One acidic side chain, an aspartate, stands out in this binding site, because the charged residues around it are mostly basic and much of the remaining surface is greasy. It belongs to the target, a protein-glutamate methylesterase from Cyanobacteriota, an enzyme family best known for removing methyl groups from chemotaxis receptors. The binder is a nanobody, a single antibody domain that grips mainly through three loops, CDR1, CDR2 and CDR3.

Target sequence: MTDAASSIAPPTLPFDVVTIVTSAGGIKALGELLPQLPADFAAALIVVMHLDPNTASLLPQILNRMTALAVKDAESGEAIKAHTIYTAPPDYHLLVTGDRRLHLTQTKKVNFTRPAADCTLTSVAERFGERAIAVVLTGYGHDGALGVRAIKQHGGRVIVEDPATAIVASMPQAAIDTGAVDWILPIDQIPPTLVKLVQQNGE

Starting binder sequence: QVQLQESGGGLVQPGGSLRLSCAASGSIFDFNLMGWYRQAPGKQREPVAISISEDLTFYAEPVKGRFTISRDNAQNKVYLQMNSLKPEDTAVYYCWLYDNKYRESSWGQGTQVTVSS

The two are predicted to dock like this:
Amino acid sequence: MTDAASSIAPPTLPFDVVTIVTSAGGIKALGELLPQLPADFAAALIVVMHLDPNTASLLPQILNRMTALAVKDAESGEAIKAHTIYTAPPDYHLLVTGDRRLHLTQTKKVNFTRPAADCTLTSVAERFGERAIAVVLTGYGHDGALGVRAIKQHGGRVIVEDPATAIVASMPQAAIDTGAVDWILPIDQIPPTLVKLVQQNGE
Amino acid sequence: QVQLQESGGGLVQPGGSLRLSCAASGSIFDFNLMGWYRQAPGKQREPVAISISEDLTFYAEPVKGRFTISRDNAQNKVYLQMNSLKPEDTAVYYCWLYDNKYRESSWGQGTQVTVSS
């Protein structure tokens, strides 16, 4: 006899985590993106942003003013929860471990930075596979390019801010040059695309 | 590259008001945050009020409802209106600017605010 409880439970949504990586201009870009995400956004978010240490210590408070989602610095050992945005504390790499918990390290800088998008994206790709979305926004340099290849190799999806309209085109362009990008979008089109992807079983 | 100069500090009675001003000069770009930190004797510097964008501000919990930050982009100035001052507000107040494009913080020299009980 078919169990009526299976018709009560919502279907498994296709994505668990959205990892947003950015640097120069990233606070402004997130100020345009985050207000458009609904309070019931069905995935967790991880934000990797290259900042000086003083600004990095305020990042959760700054982002919390932009969104109805909970925003906090990650703590080692905590489980990733939907409706929550996680940031790295100053001068830490933010990784996902094999049990899908957050982990902070101070191992060597990657791409001259800590946190580094490549470290975080690679760990997310390995742990979440096809249930991960990477988003690359404005920034200098090429951090995130190897990471988005890892996301794509593990079946995840990759969105990049359109370099033609990004505040700083370098990070978006480096990601595009990998050939691993699914969508190139101006900033105002990224939130509706994320909502459709993350909650598309009802869309 | 950016120089910040505060003014408006001083000695005030509890319940009184002060208005701090900060003028920014140098290469000031569109993508910046401006605001105020404070440091009491023996304490770490802590944020007080931050202008994130036109419509978005951050206030530390102890100052919510009493302090108001405002910004004059044409003159590159930021202001902190401090009302209902308490002895606990005694500190050196520092203007802060963060250039999001170049990822650089700039700090003023600080202005003393003393609320005598």
């Amino acid at each position: 006899m078919t169990d009526a409880a299976s018709s009560i439970a919502p279907p498994t949504l296709p994505f668990d985590v959205v990892t947003i990586v950015t640097s120069a201009g990233g606070i402004k870009a997130l100020g345009e993106l985050l207000p458009q995400l609904p309070a019931d956004f069905a995935a967790a978010l991880i934000v990797v942003m290259h900042l000086d240490p003083n600004t990095a210590s305020l990042l959760p408070q700054i982002l919390n003013r932009m969104t109805a989602l909970a925003v906090k610095d990650a703590e080692s050992g905590e489980a990733i929860k939907a409706h929550t945005i996680y940031t790295a504390p100053p001068d830490y790499h933010l990784l996902v471990t094999g049990d899908r918990r957050l982990h902070l390290t101070q191992t060597k800088k990657v791409n001259f930075t800590r946190p580094a998008a490549d470290c975080t994206l690679t760990s997310v790709a390995e742990r979440f596979g096809e249930r991960a979305i990477a988003v690359v926004l404005t920034g200098y340099g090429h951090d995130g390019a190897l990471g988005v290849r890892a996301i794509k190799q593990h079946g995840g999806r990759v969105i990049v801010e359109d370099p033609a309209t990004a505040i700083v085109a370098s990070m978006p362009q480096a990601a595009i040059d990998t050939g691993a990008v699914d969508w190139i979008l101006p900033i105002d089109q990224i939130p509706p695309t994320l909502v459709k992807l993350v909650q598309q079983n009802g869309e | 590259q950016v120089q910040l100069q505060e003014s408006g500090g001083g000695l005030v009675q509890p319940g009184g008001s002060l208005r701090l001003s900060c003028a920014a000069s140098g290469s000031i770009f569109d993508f910046n945050l401006m605001g105020w930190y404070r440091q009491a004797p023996g304490k770490q510097r802590e944020p007080v009020a931050i202008s994130i964008s036109e419509d978005l501000t951050f206030y530390a919990e102890p100052v919510k409802g009493r302090f108001t930050i405002s910004r004059d982009n044409a003159q590159n100035k930021v202001y902190l209106q401090m009302n209902s001052l308490k002895p606990e507000d005694t500190a050196v107040y520092y203007c802060w600017l963060y250039d999001n494009k170049y990822r650089e913080s700039s700090w003023g020299q600080g202005t003393q605010v003393t609320v005598s009980s």

Every structure and every outcome here is a computed prediction, not a laboratory result, and whether any of these designs really binds is unknown. Residues are numbered sequentially along each chain.

The aspartate is the target's D52. In the starting design, S105 of the binder hydrogen-bonds to it. Nearby, the binder's L33 and Y98 meet the target's I27, while N100 hydrogen-bonds to the target's backbone at G25, G26, I27 and K28. On the other side, CDR2 lies against the target's Q61, I62 and R65. Each design below is compared with the template, meaning the best design so far. Try to guess each answer before reading on.

Does the L33V/K101E variant enhance binding of the binder to the target? L33, in CDR1, packs against the target's I27 and I62; K101, in CDR3, lightly grazes A24, G25 and Y140. No, it is predicted to reduce binding, and by a large margin, so the template stays. The model finds no reliable placement for this design, so no new contacts can be read. Valine is smaller than leucine and may fill the greasy spot less well, but K101E also reverses a charge, and the two effects cannot be separated.

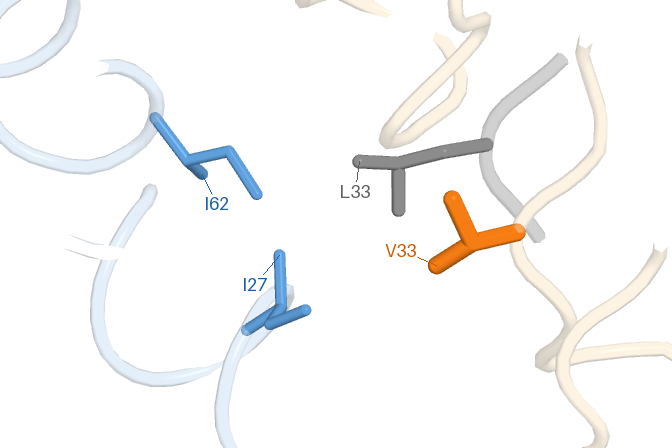
L33V on the binder, with the old side chain in gray, the new one in orange and the target's I27 and I62 in blue. In every panel, a dashed line is a polar contact in that particular model; the description keeps to bonds found in a majority of the models.

Can you tell me, please, whether binding to the target gets worse or better with the Y98I/R103Y variant? Both residues are in CDR3. Y98 packs on the target's I27, L51, D52 and T55, and R103 on S23, A24 and H50. Much worse, by prediction, and the template is unchanged. Again the pose is too uncertain to show what replaces those contacts. Isoleucine lacks tyrosine's aromatic ring and hydroxyl, which may matter at a spot touching both greasy and polar residues, though R103Y could share the blame.

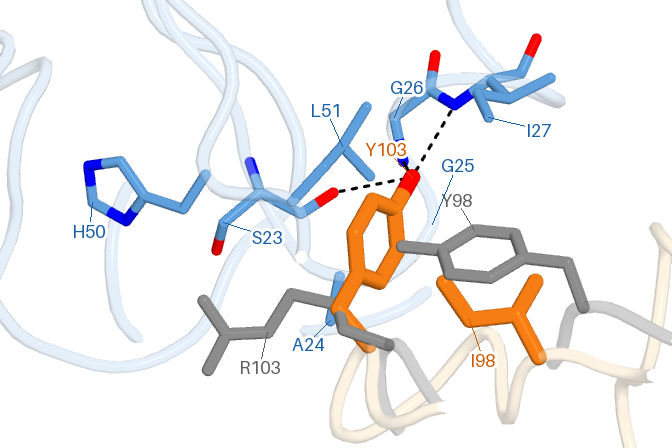
R103Y and Y98I on the binder, near the target's S23, A24, G25, G26, I27, H50 and L51.

Should F58Y/Y102W go into the affinity-maturation round? F58, in CDR2, packs on the target's Q61; Y102, in CDR3, makes only slight contact with Y140. Yes; it is predicted to boost binding plainly, and this design becomes the template. Y58 still packs on Q61, and W102 still only skims Y140. The contacts therefore don't explain the gain, and neither substitution can claim it alone.

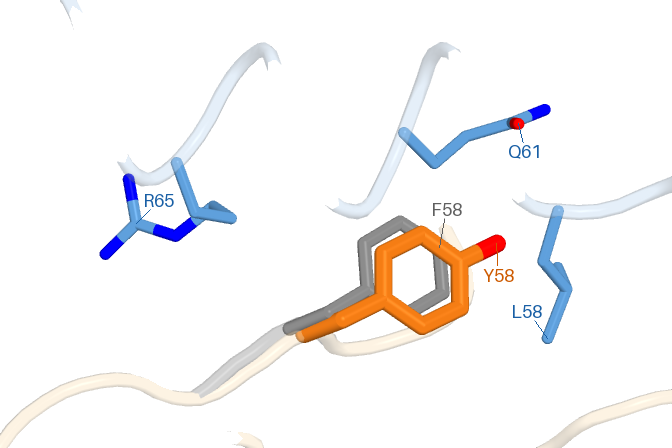
F58Y on the binder, near the target's L58, Q61 and R65.

Does the L33W/W102R variant enhance binding of the binder to the target? L33 is the CDR1 leucine against I27 and I62, and W102 is the newly installed tryptophan close to Y140. No, the model expects a large loss, and the template holds. No dependable pose emerges. Tryptophan is much bulkier than leucine and may not fit the space at position 33, but W102R also swaps an aromatic ring for a charge, so the cause stays open.

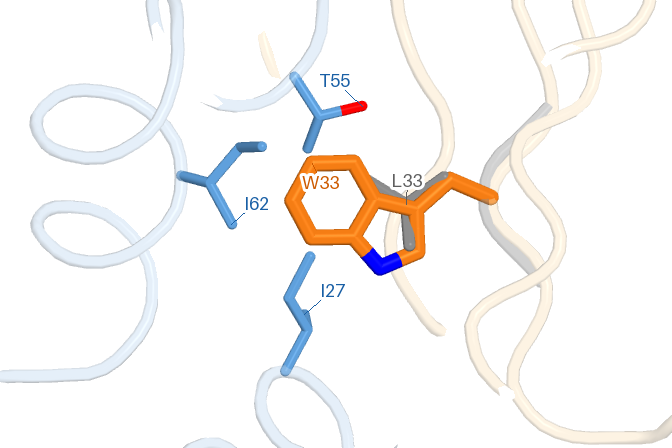
L33W laid onto the earlier design's pose, near the target's I27, T55 and I62.

Can you tell me, please, whether binding to the target gets worse or better with the T57P/K101R variant? T57, in CDR2, hydrogen-bonds through its own backbone to the target's R65, while K101 brushes A24, G25 and Y140. Better, the prediction says, by a plain margin, and this design is the new template. P57 keeps the backbone bond to R65, and R101 now hydrogen-bonds to the backbone of the target's I167. That extra bond, made with the positive charge preserved, may contribute, but the proline's share is unknown.

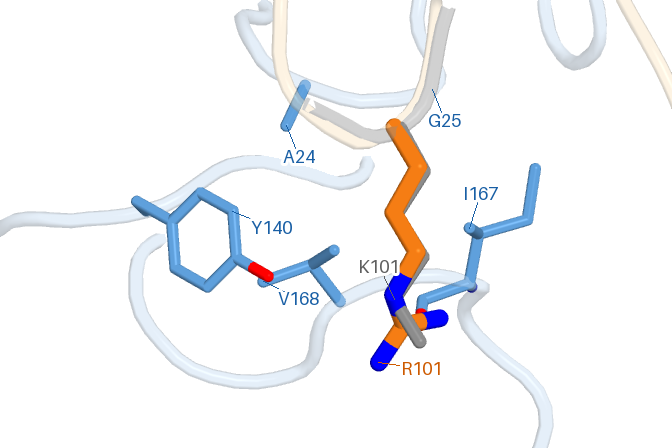
K101R on the binder, near the target's A24, G25, Y140, I167 and V168.

Should N32D/N100D go into the affinity-maturation round? N32, in CDR1, has no steady contact with the target. N100, in CDR3, pairs backbone to backbone with G25, packs on G25 and I27, and uses its side chain to hydrogen-bond to the backbone of G26, I27 and K28. Yes; binding is predicted to improve greatly, and this design takes over as the template. D100 keeps every one of those contacts and D32 still touches nothing steadily, while the binder's F31 now also packs on the target's G31 and M66. The added negative charge may suit a site containing K28 and R65, but which aspartate matters more is not resolved.

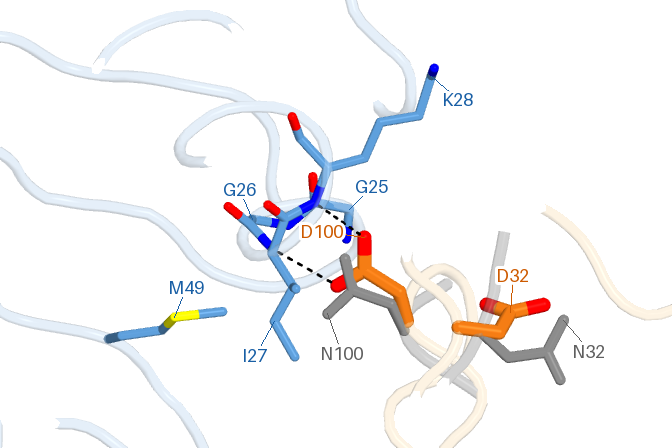
N100D and N32D on the binder, near the target's G25, G26, I27, K28 and M49.

Does the I52T/S105W variant enhance binding of the binder to the target? I52, in CDR2, packs on the target's I62 and R65; S105, in CDR3, hydrogen-bonds to D52. No, a large reduction is predicted, and the template remains. T52 hydrogen-bonds to R65 but no longer packs on I62. W105 turns to T55 and L58, giving up D52, and F31 loses I27, K28 and G31. A bulky tryptophan in place of a small serine may disturb the loop's fit, though I52T may also cost something.

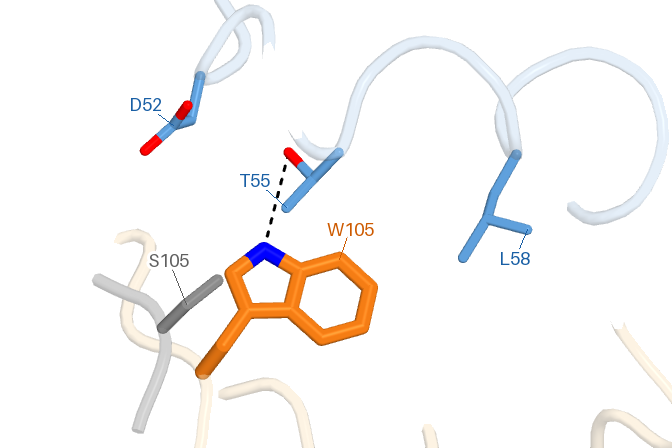
S105W on the binder, near the target's D52, T55 and L58.

Can you tell me, please, whether binding to the target gets worse or better with the W102M/S105T variant? In the template W102 packs on the target's Y140, and S105 holds its hydrogen bond to D52. Most likely neither: the predicted binding is about the same, and the template is kept. M102 only grazes Y140, while T105 still bonds to D52. Threonine carries the same kind of hydroxyl as serine, which may be why it is tolerated.

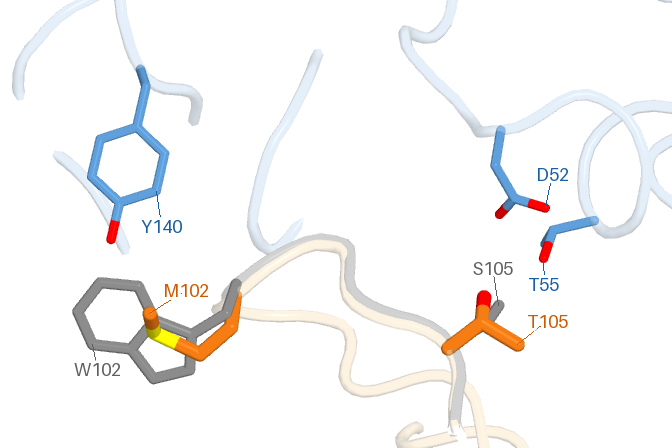
S105T and W102M on the binder, near the target's D52, T55 and Y140.

Should L33Y/R103L go into the affinity-maturation round? L33 now packs on I27 alone; R103 hydrogen-bonds to the target's S23 and packs on A24 and H50. No; it is predicted to undermine binding severely, and the template stands. The pose is unreliable, so the new contacts remain unknown. Tyrosine is larger and more polar than leucine, which may not suit a spot beside I27, but R103L also removes a charge.

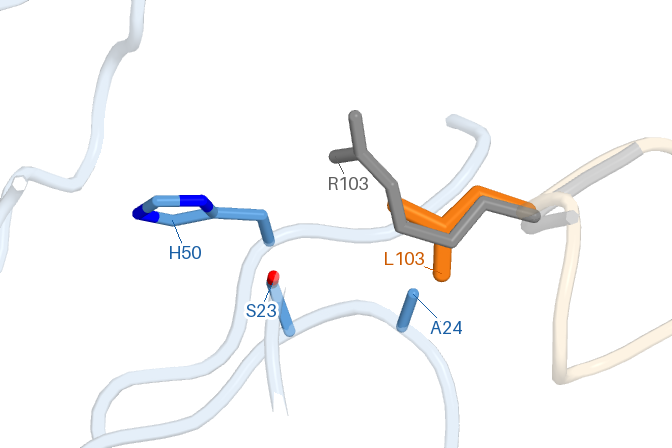
R103L on the binder, near the target's S23, A24 and H50.

Does the F31H/R101E variant enhance binding of the binder to the target? F31, in CDR1, packs on the target's I27, K28, G31 and M66, and R101 lies loosely near A24, G25, Y140, I167 and V168. No, binding is predicted to be plainly weaker, and the template is retained. H31 packs only on K28, while E101 packs on I167. Histidine is smaller and more polar than phenylalanine, a plausible reason for the lost greasy contact, although the charge reversal at 101 may count too.

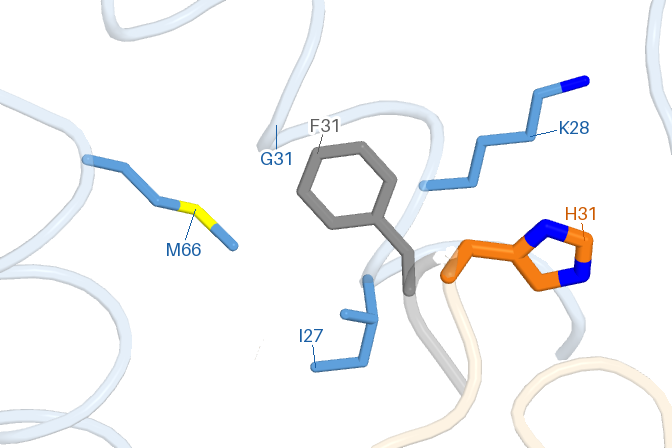
F31H on the binder, near the target's I27, K28, G31 and M66.

Can you tell me, please, whether binding to the target gets worse or better with the L56M/W102Y variant? L56, in CDR2, packs on the target's R65, and W102 packs on Y140. Neither, as far as the model can tell, so the template does not change. M56 packs on both R65 and M66, while Y102 makes only faint contact with Y140. Methionine is greasy like leucine, so a mild effect is unsurprising.

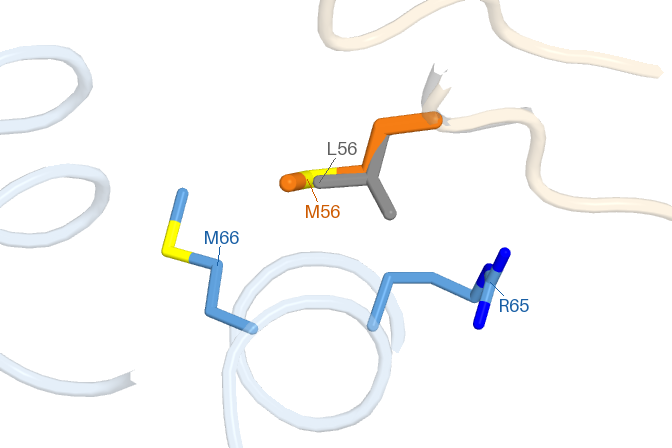
L56M on the binder, near the target's R65 and M66.

Should F31L/S105L go into the affinity-maturation round? F31 covers I27, K28, G31 and M66; S105 bonds to D52. No; a plain loss of binding is predicted, and the template keeps its place. L31 still packs on I27 and K28 but not on G31 or M66, and L105 packs on D52 and N54 without a hydrogen bond. Leucine cannot offer D52 a polar partner, which may hurt, as may the smaller side chain at 31.

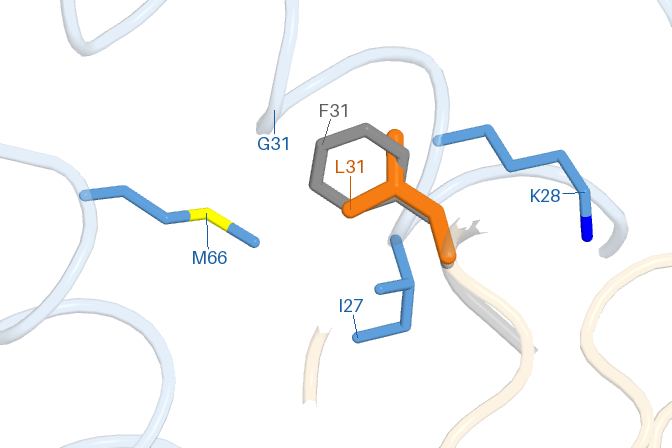
F31L on the binder, near the target's I27, K28, G31 and M66.

Does the L33V/D100I variant enhance binding of the binder to the target? L33 packs on I27, and D100 holds the backbone of G25, G26, I27 and K28. No, the predicted loss is large, and the template survives. The whole pose shifts: I100 packs on A24, L51 and Y140, V33 moves to D52, and F31 leaves I27, K28 and G31 for A24, G25 and Y140. Isoleucine's side chain cannot hydrogen-bond, a likely reason the old hold is lost, though L33V may add to the damage.

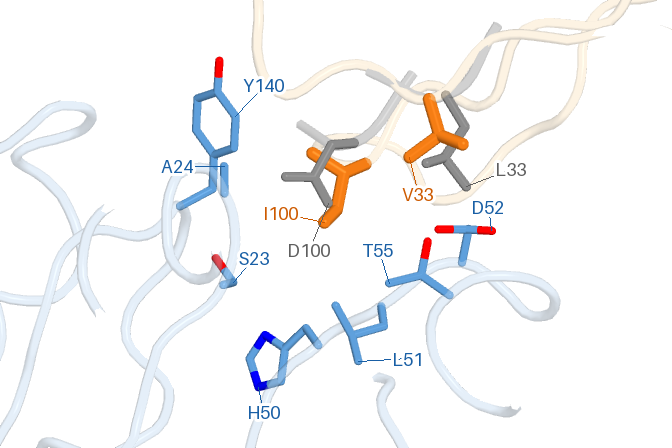
D100I and L33V, with the old binder laid onto the new pose, near the target's S23, A24, H50, L51, D52, T55 and Y140.

Can you tell me, please, whether binding to the target gets worse or better with the I50N/Y98A variant? I50, in CDR2, packs on the target's L58, and Y98 packs on I27, L51 and T55. Far worse, according to the prediction, and the template is unaltered. N50 hydrogen-bonds to R65 instead, and A98 hardly reaches T55. The backbone bond to R65 passes from P57 to L56. Alanine is far smaller than tyrosine, so lost packing is a fair guess, but I50N also gives up a greasy contact.

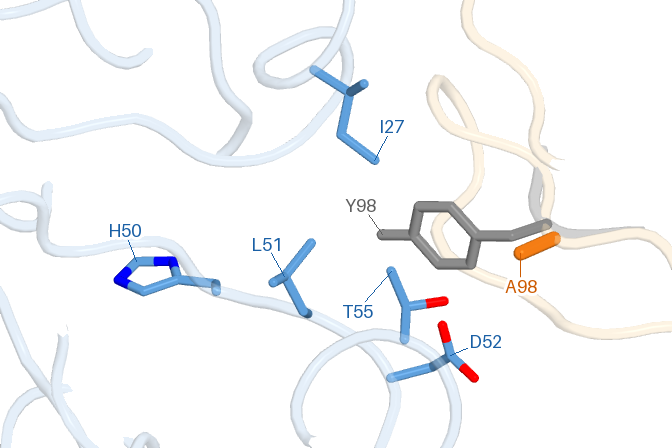
Y98A on the binder, near the target's I27, H50, L51, D52 and T55.

Should L56I/W96G go into the affinity-maturation round? L56 packs on R65, and W96, at the start of CDR3, packs on the target's T55. No; binding is predicted to suffer badly, and the template continues. With no trustworthy pose, the new contacts are unreadable. Glycine has no side chain to replace the large tryptophan, which may be the heavier blow, but L56I is not tested apart from it.

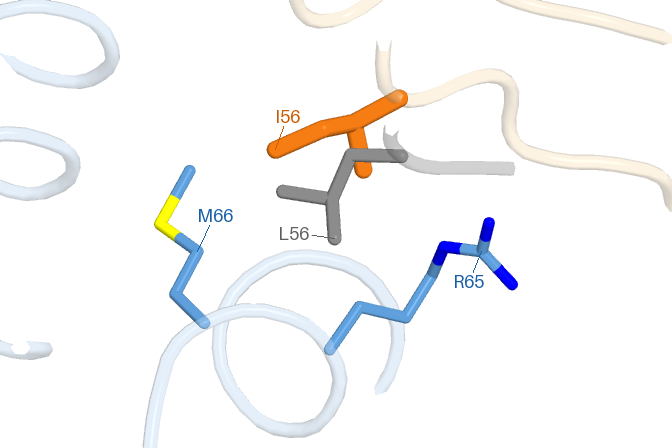
L56I on the binder, near the target's R65 and M66.

Does the D100M/S105H variant enhance binding of the binder to the target? D100 grips the backbone from G25 to K28, and S105 bonds to D52. No, a large drop is predicted, and the template is not replaced. The pose shifts once more: M100 packs on A24 and L51, H105 packs on D52 without the bond, and F31 moves to A24, G25 and Y140. Methionine is greasy and uncharged, a poor stand-in for aspartate's polar role, though S105H may contribute.

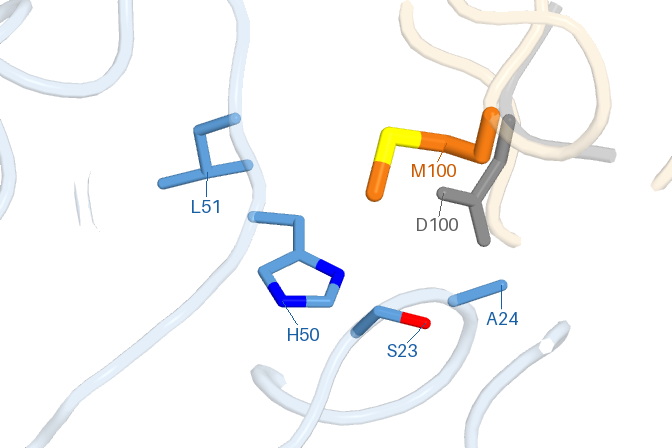
D100M, with the old binder laid onto the new pose, near the target's S23, A24, H50 and L51.

Can you tell me, please, whether binding to the target gets worse or better with the P57W/R103L variant? P57 bonds to R65 through its backbone; R103 bonds to S23 and packs on A24 and H50. Most likely neither, by prediction, and the template is again kept. W57 preserves the backbone bond, and L103 still packs on S23 and A24. Because that bond does not involve the side chain, a change at 57 may matter little.

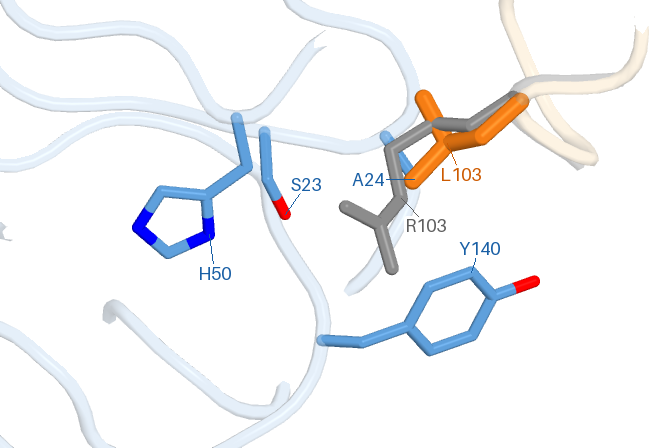
R103L on the binder, near the target's S23, A24, H50 and Y140.

The best design overall is therefore the one carrying F58Y, Y102W, T57P, K101R, N32D and N100D together, predicted to bind far better than the start.

Final binder sequence: QVQLQESGGGLVQPGGSLRLSCAASGSIFDFDLMGWYRQAPGKQREPVAISISEDLPYYAEPVKGRFTISRDNAQNKVYLQMNSLKPEDTAVYYCWLYDDRWRESSWGQGTQVTVSS

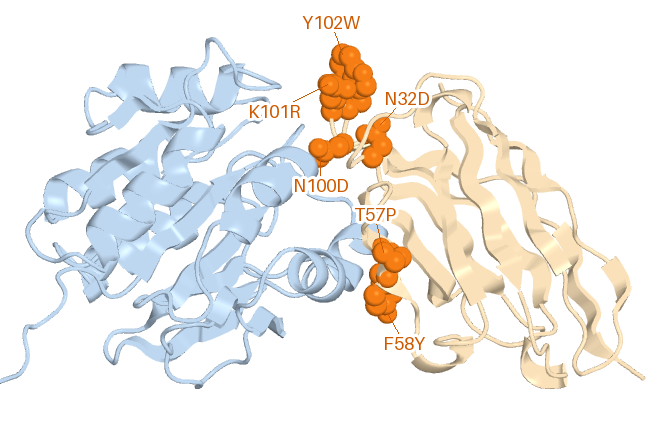
The whole final complex, with the target in pale blue, the binder in pale orange and the side chains that differ from the start as orange spheres.

What does this target want from a binder? The predictions favor a small polar residue at 100 that can hydrogen-bond to the backbone of G26, I27 and K28. Asparagine and aspartate both make those contacts, with aspartate in the stronger design; isoleucine and methionine lose them, and the pose moves. At 105, they favor a small hydroxyl side chain for D52: serine or threonine serves, while tryptophan, leucine and histidine all appear in weaker designs.

Greasy and aromatic contacts matter as well. Leucine is the safest choice at 33, since valine, tryptophan and tyrosine all come with large losses. The tyrosine case is the most telling, because its partner, R103L, is tolerated elsewhere. Phenylalanine at 31 and tyrosine at 98 are worth keeping, as is tryptophan at 96, though every change there was paired with another.

Other positions look more forgiving. Position 102 accepts tryptophan, methionine or tyrosine, but arginine there is doubtful. Position 57 accepts proline or tryptophan while its backbone holds R65, and 56 accepts methionine. At 101, a positive charge is the better bet, since glutamate appears only in weaker designs. Above all, avoid greasy side chains at 100 and 105, and treat any verdict on a paired substitution as provisional until each change is tested alone.